A largely helical surface that mixes small and greasy side chains with charged ones poses a chemical problem: a binder must cover the nonpolar patches without leaving buried polar groups unpaired. Here that surface belongs to a transcriptional regulator from the Patescibacteria group, and the binder is an antibody Fv. All structures and outcomes below are computed, and none has been measured.

Target: MDKALKQKLGHRFKIIEGQVRGLEEMLRKDIYCIDIITQISAVKHALAGIEDALMQNHLSTCVVHQMKKGKENTAIGEILKVYKLKRR

Starting antibody: VH: QVQLQQPGAELVRPGASVKLSCKASGYDFDLGWINWFKQRPDQGLEWIGRIDAGNGETHYNQKFKDKAILTVDRSSSTAYMQLSSLTSEDSAVYYCTRDDPAGFLFFVPVYWGQGTSVTVSS VL: DVVMTQTPLSLPVSLGDQASISCRSSQTLPDDKAKFLFHWYLQKPGQSPKLLIYKASNRASGVPDRFSGSGSGTDFTLKISRVEAEDLGVYFCSQYYRSSITFGGGTKLEIK

The predicted pose of the binder on its target:
């Protein structure tokens, strides 16, 4: 993984960590449940953005290499596992 | 450093629409909420609504639900507010704001743009 | 609908004076929740508002310790122990409630 991408995603994880701590505080303060749920949805979407970046990196690096090295079945199988996971 | 850049002024005619921009820099635009506020001379601030820059979810003050439409363009890190059917009551300074990037101050306007002065004049 | 009522509307002071600004929320909430949702802003002449005090009593970054916030339930107070020229402007309180943000009408701090 490229050093710049790793650093960017690391910073995003740190921000998301703070958002989850903030959600716990909202719960302790008995904040309106809809507002908590809405912020949970925002955090889930933020995590999905990291998944997208990781998949884009995987496709543009590991999968390209696997296709060039005759490991097409391994590349396809791993992508299908992710697809099945996200469909659930 | 978080920055929210807004155009300084817009002159528009009654009945028209205007689309106000808010270009963000210095943070991950996709993470957090952009709130919009209206301020008329000698009046307090009114909250118009907010948009989650990551998933596009919007919440509006009921007073503005038929007046304002909030959108984002993630590729340009820009939030937009379109105001429709303009009248003299819409002449105001409009601010965009951002909550705390670390997420500890949810729904708190921490960073403010410089504001766009909208003048509705016949 | 939440209404935030600030008093006074205008507060003339001499430099070095103590200043006190009050804000009352129409929404009755438990004390910890009311504090958590309550904030103060300062708008200096020709500038956008800046966060001053968050969660009723916490100073935002770069805010001098002469500013203090207190209060609970429906009644909140901002105090400035020694007013300086840079403190002049309009002070707004705000409270978040059920997806909405409401501001007070403002208190103009000005020289006598």
């Amino acid at each position: 993984m490229d050093k710049a991408l790793k650093q960017k995603l690391g910073h995003r994880f740190k921000i998301i960590e703070g958002q989850v701590r903030g959600l716990e505080e909202m719960l302790r303060k008995d904040i309106y449940c809809i507002d908590i749920i809405t912020q949970i949805s925002a955090v889930k979407h933020a995590l999905a953005g990291i998944e997208d970046a990781l998949m884009q990196n995987h496709l543009s690096t590991c999968v390209v290499h696997q296709m060039k090295k005759g490991k097409e079945n391994t590349a396809i199988g791993e992508i299908l596992k992710v697809y099945k996971l996200k469909r659930r | 450093q978080v920055q929210l850049q807004q155009p300084g002024a817009e002159l528009v005619r009654p009945g028209a629409s205007v689309k106000l921009s808010c270009k963000a820099s210095g943070y991950d635009f996709d993470l957090g909420w952009i709130n919009w506020f209206k301020q008329r001379p000698d009046q307090g601030l009114e909250w118009i609504g907010r948009i989650d820059a990551g998933n596009g979810e919007t919440h509006y003050n009921q007073k503005f639900k038929d007046k304002a439409i909030l959108t984002v363009d993630r590729s340009s890190s820009t939030a937009y507010m379109q105001l429709s059917s303009l009248t003299s009551e819409d002449s105001a300074v409009y601010y965009c704001t951002r909550d705390d990037p670390a997420g500890f101050l949810f729904f708190v306007p921490v960073y403010w743009g410089q504001g766009t002065s909208v003048t509705v004049s016949s | 609908d939440v209404v935030m009522t600030q008093t006074p509307l205008s507060l003339p002071v001499s430099l070095g004076d103590q200043a006190s600004i009050s804000c009352r929320s129409s929404q009755t909430l438990p004390d910890d929740k009311a504090k958590f949702l309550f904030h103060w802003y300062l708008q200096k002449p020709g500038q956008s508002p800046k966060l001053l005090i968050y969660k009723a009593s916490n100073r935002a970054s770069g805010v001098p310790d002469r500013f203090s916030g207190s209060g609970s339930g429906t009644d909140f107070t901002l105090k400035i122990s020694r007013v300086e020229a840079e403190d002049l402007g309009v002070y707004f309180c705000s409270q978040y409630y059920r997806s909405s943000i409401t501001f007070g009408g403002g208190t103009k701090l000005e020289i006598k």

Numbering is sequential along each chain. Antibody residues are marked heavy or light, and each variant is compared with the parent, the best design so far.

The first variant is heavy Gly54→Lys + light Ser99→Asn. The glycine's backbone hydrogen-bonds to target His45, while the serine binds target Asp35 through both backbone and side chain. The pair is expected to reduce affinity. The lysine lies against His45 and reaches target Asp52, but the glycine's bond and the serine's side-chain bond disappear, perhaps costing more than an exposed salt bridge repays.

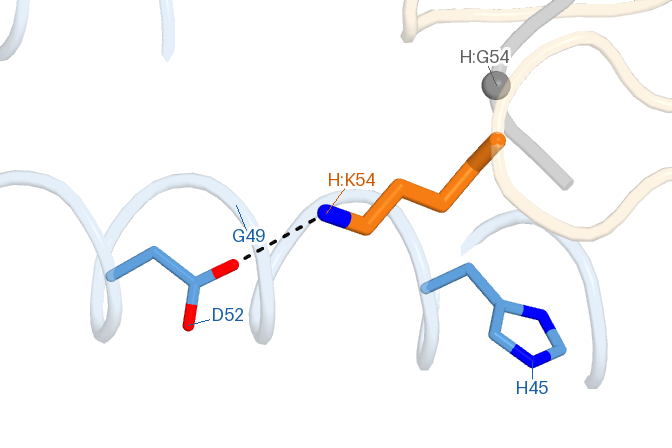
Heavy Gly54→Lys near target His45 and Asp52, with old side chains gray, new ones orange and target residues blue. Dashes in these pictures mark polar contacts in a single prediction; some don't hold up in repeat predictions, and the text doesn't count them.

Heavy Asp30→Met replaces a CDR-H1 acid that only grazes target Arg12. Affinity is predicted to fall. Methionine makes no closer contact, so the loss may come from removing a negative charge near the arginine.

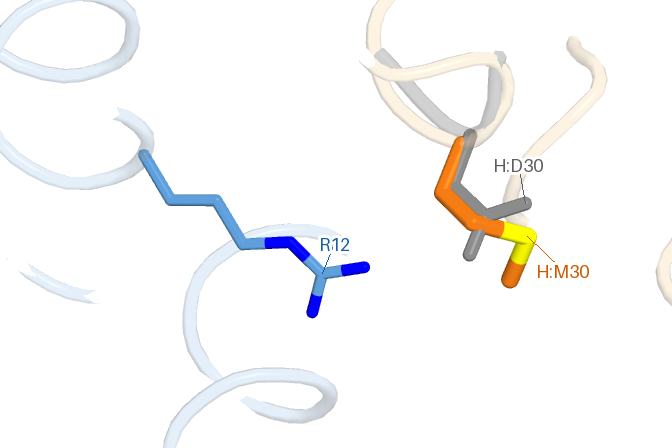
Heavy Asp30→Met beside target Arg12.

Next comes heavy Asp28→Glu + heavy Trp33→Tyr + heavy Phe106→Leu + light Phe38→Leu. The aspartate rests on target Arg12, and the tryptophan covers Thr38 and hydrogen-bonds to Gln39. Heavy Phe106 sits among target Gln19, Gly22, Leu23, Met26 and Gln39, while light Phe38 has no lasting contact. Expected affinity is essentially unchanged. The glutamate forms salt bridges with target Lys8 and Arg12, but the tyrosine loses the Gln39 bond and heavy Leu106 misses Leu23 and Met26. Gains and losses may cancel, and the parent stays.

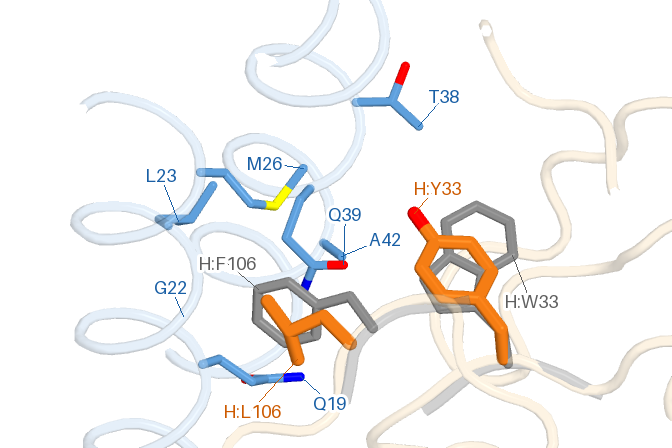
Heavy Phe106→Leu and Trp33→Tyr with target Gln19, Met26, Thr38 and Gln39.

Heavy Leu31→Gly + heavy Asp52→Ile alters a leucine nestled against target Arg12, Ile15 and Ala46, and an aspartate that skims Ala42. This variant is expected to reduce affinity. Isoleucine settles onto Ala42, but glycine leaves the leucine's patch uncovered, plausibly the greater effect.

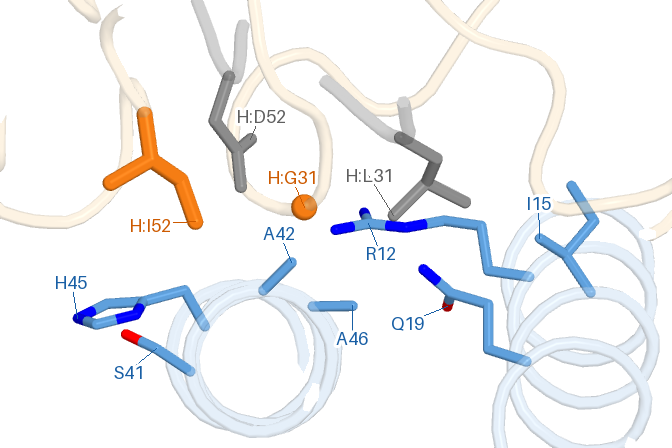
Heavy Leu31→Gly and Asp52→Ile with target Arg12, Ile15, Ala42 and Ala46.

Heavy Asp30→His + heavy Phe106→Leu changes the acid near target Arg12 and the ring between Gln19 and Gln39. A large drop in affinity is expected. No reliable bound structure emerges, so contacts cannot explain the drop or assign it to either substitution.

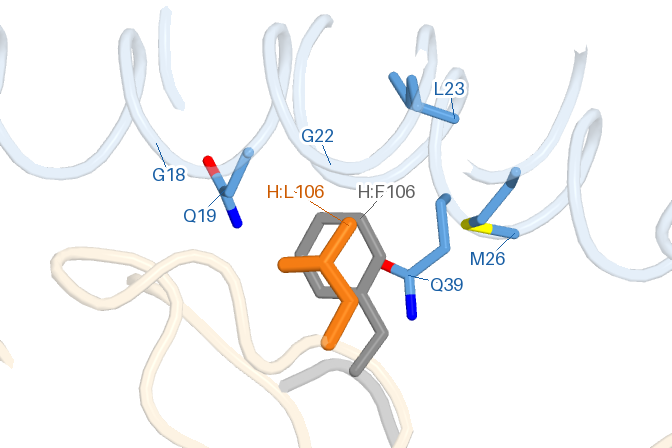
Heavy Phe106→Leu with target Gln19, Gly22, Leu23, Met26 and Gln39.

Heavy Asp52→Glu lengthens the CDR-H2 side chain that skims target Ala42. It is expected to enhance affinity, and this variant becomes the parent. The glutamate now rests on Ala42 with its charge unchanged, suggesting that the extra methylene closes a gap.

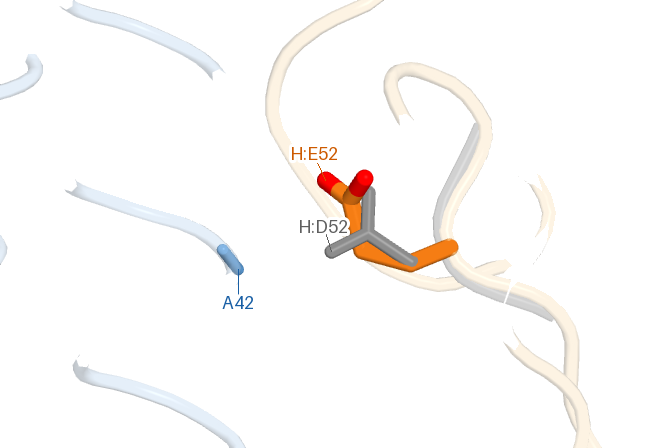
Heavy Asp52→Glu beside target Ala42.

Heavy Trp33→Gln + Asn55→Val + Gly103→Leu + Phe106→Leu spans the heavy-chain loops. The tryptophan holds target Thr38 and Gln39, the asparagine leans on His45, the glycine brushes Gly18, Gln19 and Gly22, and the phenylalanine extends to Leu23 and Met26. Predicted affinity declines. Valine still meets His45, but glutamine hardly reaches Gln39, heavy Leu103 finds no stable partner, and heavy Leu106 loses Leu23 and Gln39. Thinner coverage around Gln39 is a likely contributor.

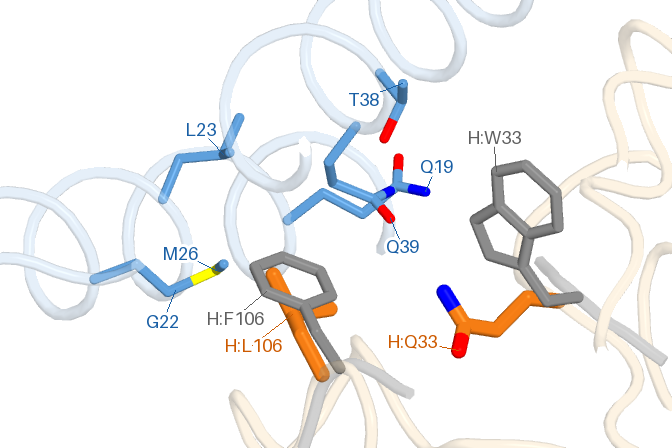
Heavy Phe106→Leu and Trp33→Gln with target Leu23, Met26, Thr38 and Gln39.

Another variant combines heavy Leu31→Asp + light Asp32→Pro + light Lys33→Trp + light Arg98→Lys. The leucine covers the target's Ile15 patch, and the aspartate grazes Lys29. The lysine bonds to the backbone of target Asp30 and lies on Ile31, while the arginine rests on Tyr32. The set is expected to reduce affinity sharply, and its binding geometry is uncertain. A charge on a nonpolar patch or a distorted CDR-L1 could be responsible, but there are no dependable contacts to check.

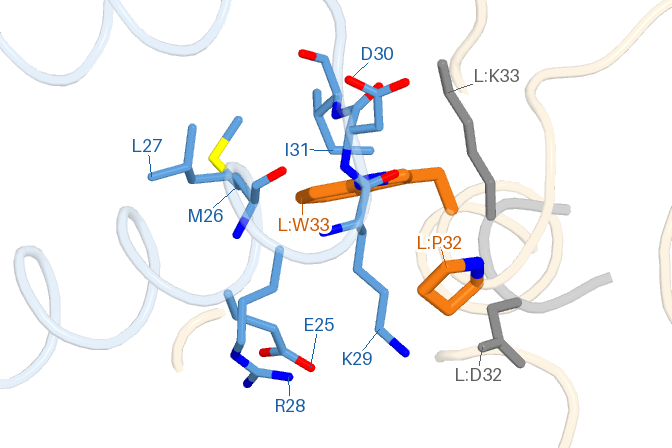
Light Lys33→Trp and Asp32→Pro, overlaid on the parent's pose, near target Lys29, Asp30 and Ile31.

Heavy Phe107→Tyr adds a hydroxyl to a CDR-H3 ring that, in the current parent, lies against target Asp35. Little change in affinity is expected, so the parent is kept. Tyrosine hydrogen-bonds to the backbone of Asp35 and Gln39, which may only repay the cost of stripping water from the hydroxyl.

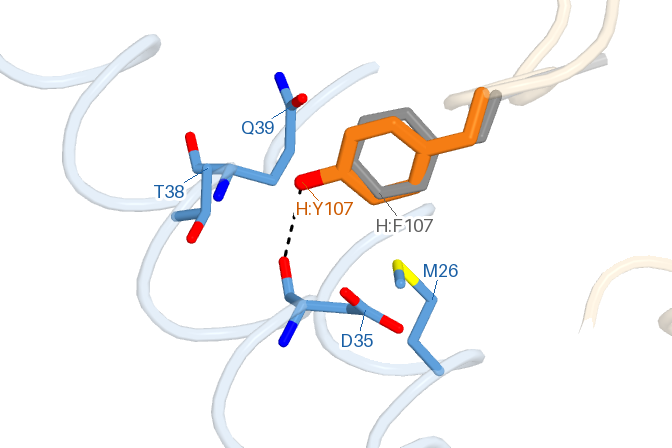
Heavy Phe107→Tyr with target Met26, Asp35, Thr38 and Gln39.

Heavy Asp30→Glu extends an acid that now forms a salt bridge with target Arg12. Predicted affinity holds steady, and the substitution is not adopted. Glutamate only brushes the arginine, suggesting that nearby negative charge matters more than an exact pairing.

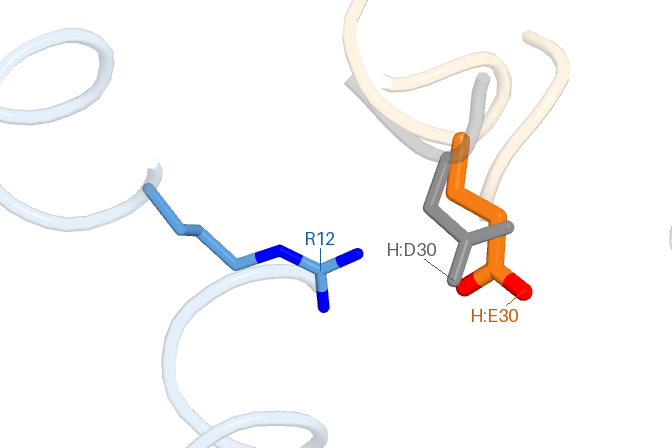
Heavy Asp30→Glu beside target Arg12.

Heavy Asn55→Phe + heavy Phe106→Leu replaces the amide on target His45 and the ring that reaches Leu23 and Met26. Together they are expected to reduce affinity. The new phenylalanine spreads over target Ser41, Ala42 and His45, while leucine falls short of Leu23 and Met26. Wider contact in one place may not offset a gap in another.

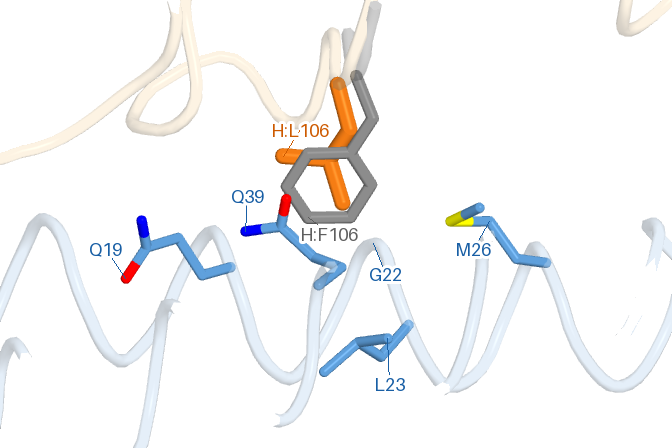
Heavy Phe106→Leu with target Gln19, Leu23, Met26 and Gln39.

Heavy Phe106→Asn + light Phe36→Tyr + light Lys55→Tyr + light Arg98→Tyr involves both rings touching target Met26, with the light one also covering Glu25, Lys29 and Ile31. The lysine pairs with target Glu25, and the arginine lies on Tyr32. Weaker binding is predicted. Asparagine keeps only Gln39, though with a hydrogen bond, and light Tyr36 keeps only Lys29. Light Tyr98 still meets Tyr32, but the Glu25 salt bridge is gone. Lost nonpolar cover and charge pairing probably both contribute.

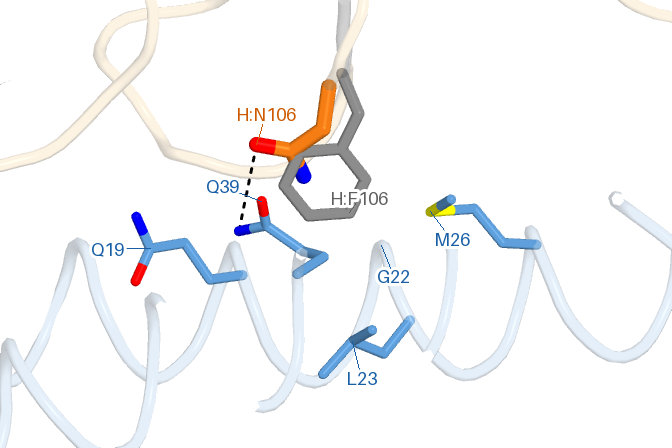
Heavy Phe106→Asn with target Gln19, Leu23, Met26 and Gln39.

Heavy Asp28→Glu, now alone, lengthens another acid paired with target Arg12. It is expected to leave affinity about the same, and the parent stands. Glutamate keeps the salt bridge and adds contact with target His11 and Ile15, while light Phe36 slips off Met26. Either acid seems to serve.

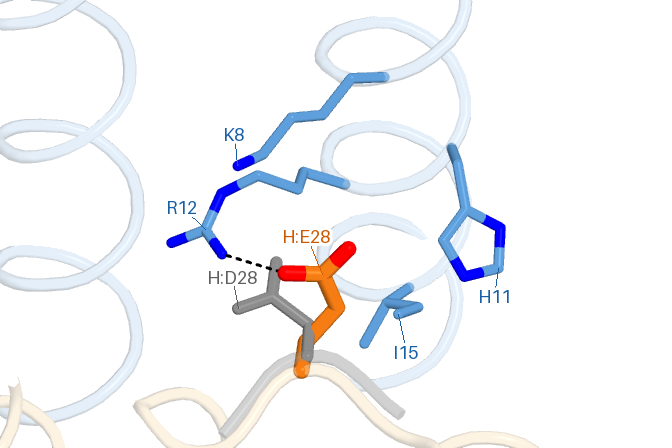
Heavy Asp28→Glu with target Lys8, His11, Arg12 and Ile15.

Heavy Asp30→Glu + Leu31→Met + Phe106→Leu + Phe107→Tyr changes the salt bridge to target Arg12, the leucine on Ile15 and Ala46, the ring over Gly22 and Leu23, and the ring on Asp35. The combination is expected to enhance affinity and is carried forward whole. Glutamate merely grazes Arg12, but methionine keeps the leucine's partners and adds target Ile16. Heavy Leu106 now retains all of the phenylalanine's contacts, and tyrosine covers Met26, Asp35 and Gln39 while bonding to the target backbone. Since the glutamate and tyrosine are each neutral alone, the gain may come from methionine's reach or from the CDR-H3 neighbors fitting together.

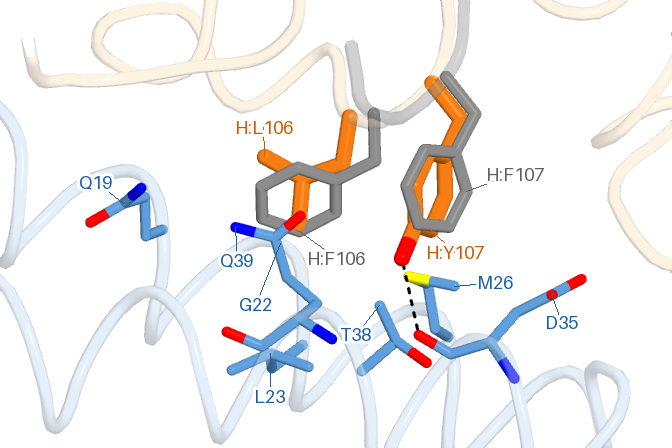
Heavy Phe106→Leu and Phe107→Tyr with target Leu23, Met26, Asp35 and Gln39.

Heavy Glu52→His + light Asp31→Glu replaces the residue on target Ala42 and an acid with no persistent target contact. Predicted affinity rises, making this the parent. Histidine stays on Ala42, the light glutamate remains unengaged, and the backbone of heavy Met31 gains a hydrogen bond to target Gln19. A small shift in seating may help, though neither substitution can be credited alone.

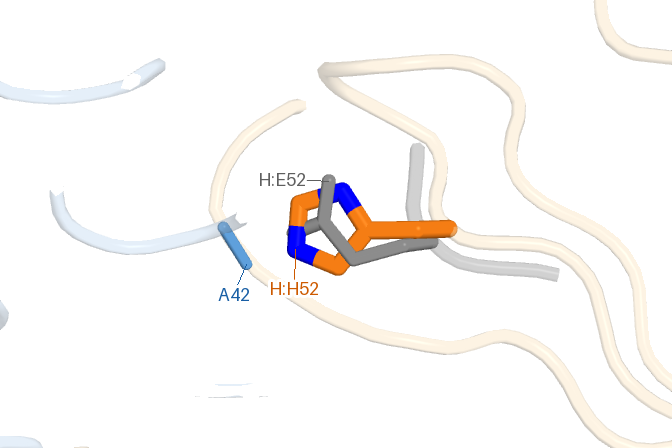
Heavy Glu52→His beside target Ala42.

This is the best design overall, expected to bind far more strongly than the starting antibody. It carries heavy Glu30, Met31, His52, Leu106 and Tyr107, plus light Glu31. Its interface is modelled with confidence, and heavy Glu30 now forms a salt bridge with target Arg12.

Final antibody: VH: QVQLQQPGAELVRPGASVKLSCKASGYDFEMGWINWFKQRPDQGLEWIGRIHAGNGETHYNQKFKDKAILTVDRSSSTAYMQLSSLTSEDSAVYYCTRDDPAGFLLYVPVYWGQGTSVTVSS VL: DVVMTQTPLSLPVSLGDQASISCRSSQTLPEDKAKFLFHWYLQKPGQSPKLLIYKASNRASGVPDRFSGSGSGTDFTLKISRVEAEDLGVYFCSQYYRSSITFGGGTKLEIK

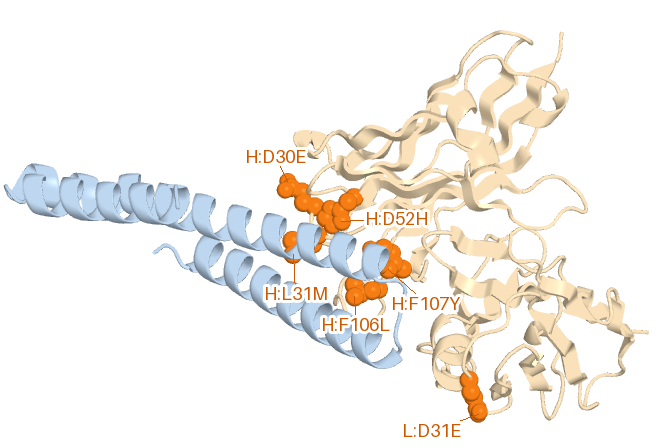
The final complex, with the target pale blue, the antibody pale orange and side chains that differ from the start as orange spheres.

The predictions favor acids at heavy 28 and 30 near target Arg12, a long nonpolar side chain at heavy 31 over Ile15 and Ala46, and glutamate or histidine at heavy 52 to reach Ala42. Around target Leu23, Met26 and Gln39, they favor a hydrophobic heavy 106 beside an aromatic heavy 107, with leucine succeeding only in the combination that includes tyrosine and heavy Met31.

The best design also retains heavy Trp33 on target Thr38 and Gln39, heavy Gly54 at His45, and heavy Phe104 on Gly18 and Arg21. Light Lys33 and Phe36 cover target Ile31, light Lys55 pairs with Glu25, and light Tyr96 and Ser99 hydrogen-bond to Asp35. Although much of the evidence comes from combined substitutions, the predictions argue against removing the charge at heavy 30, putting glycine or an acid at heavy 31, making heavy 106 polar, or giving up established polar bonds merely to add bulk.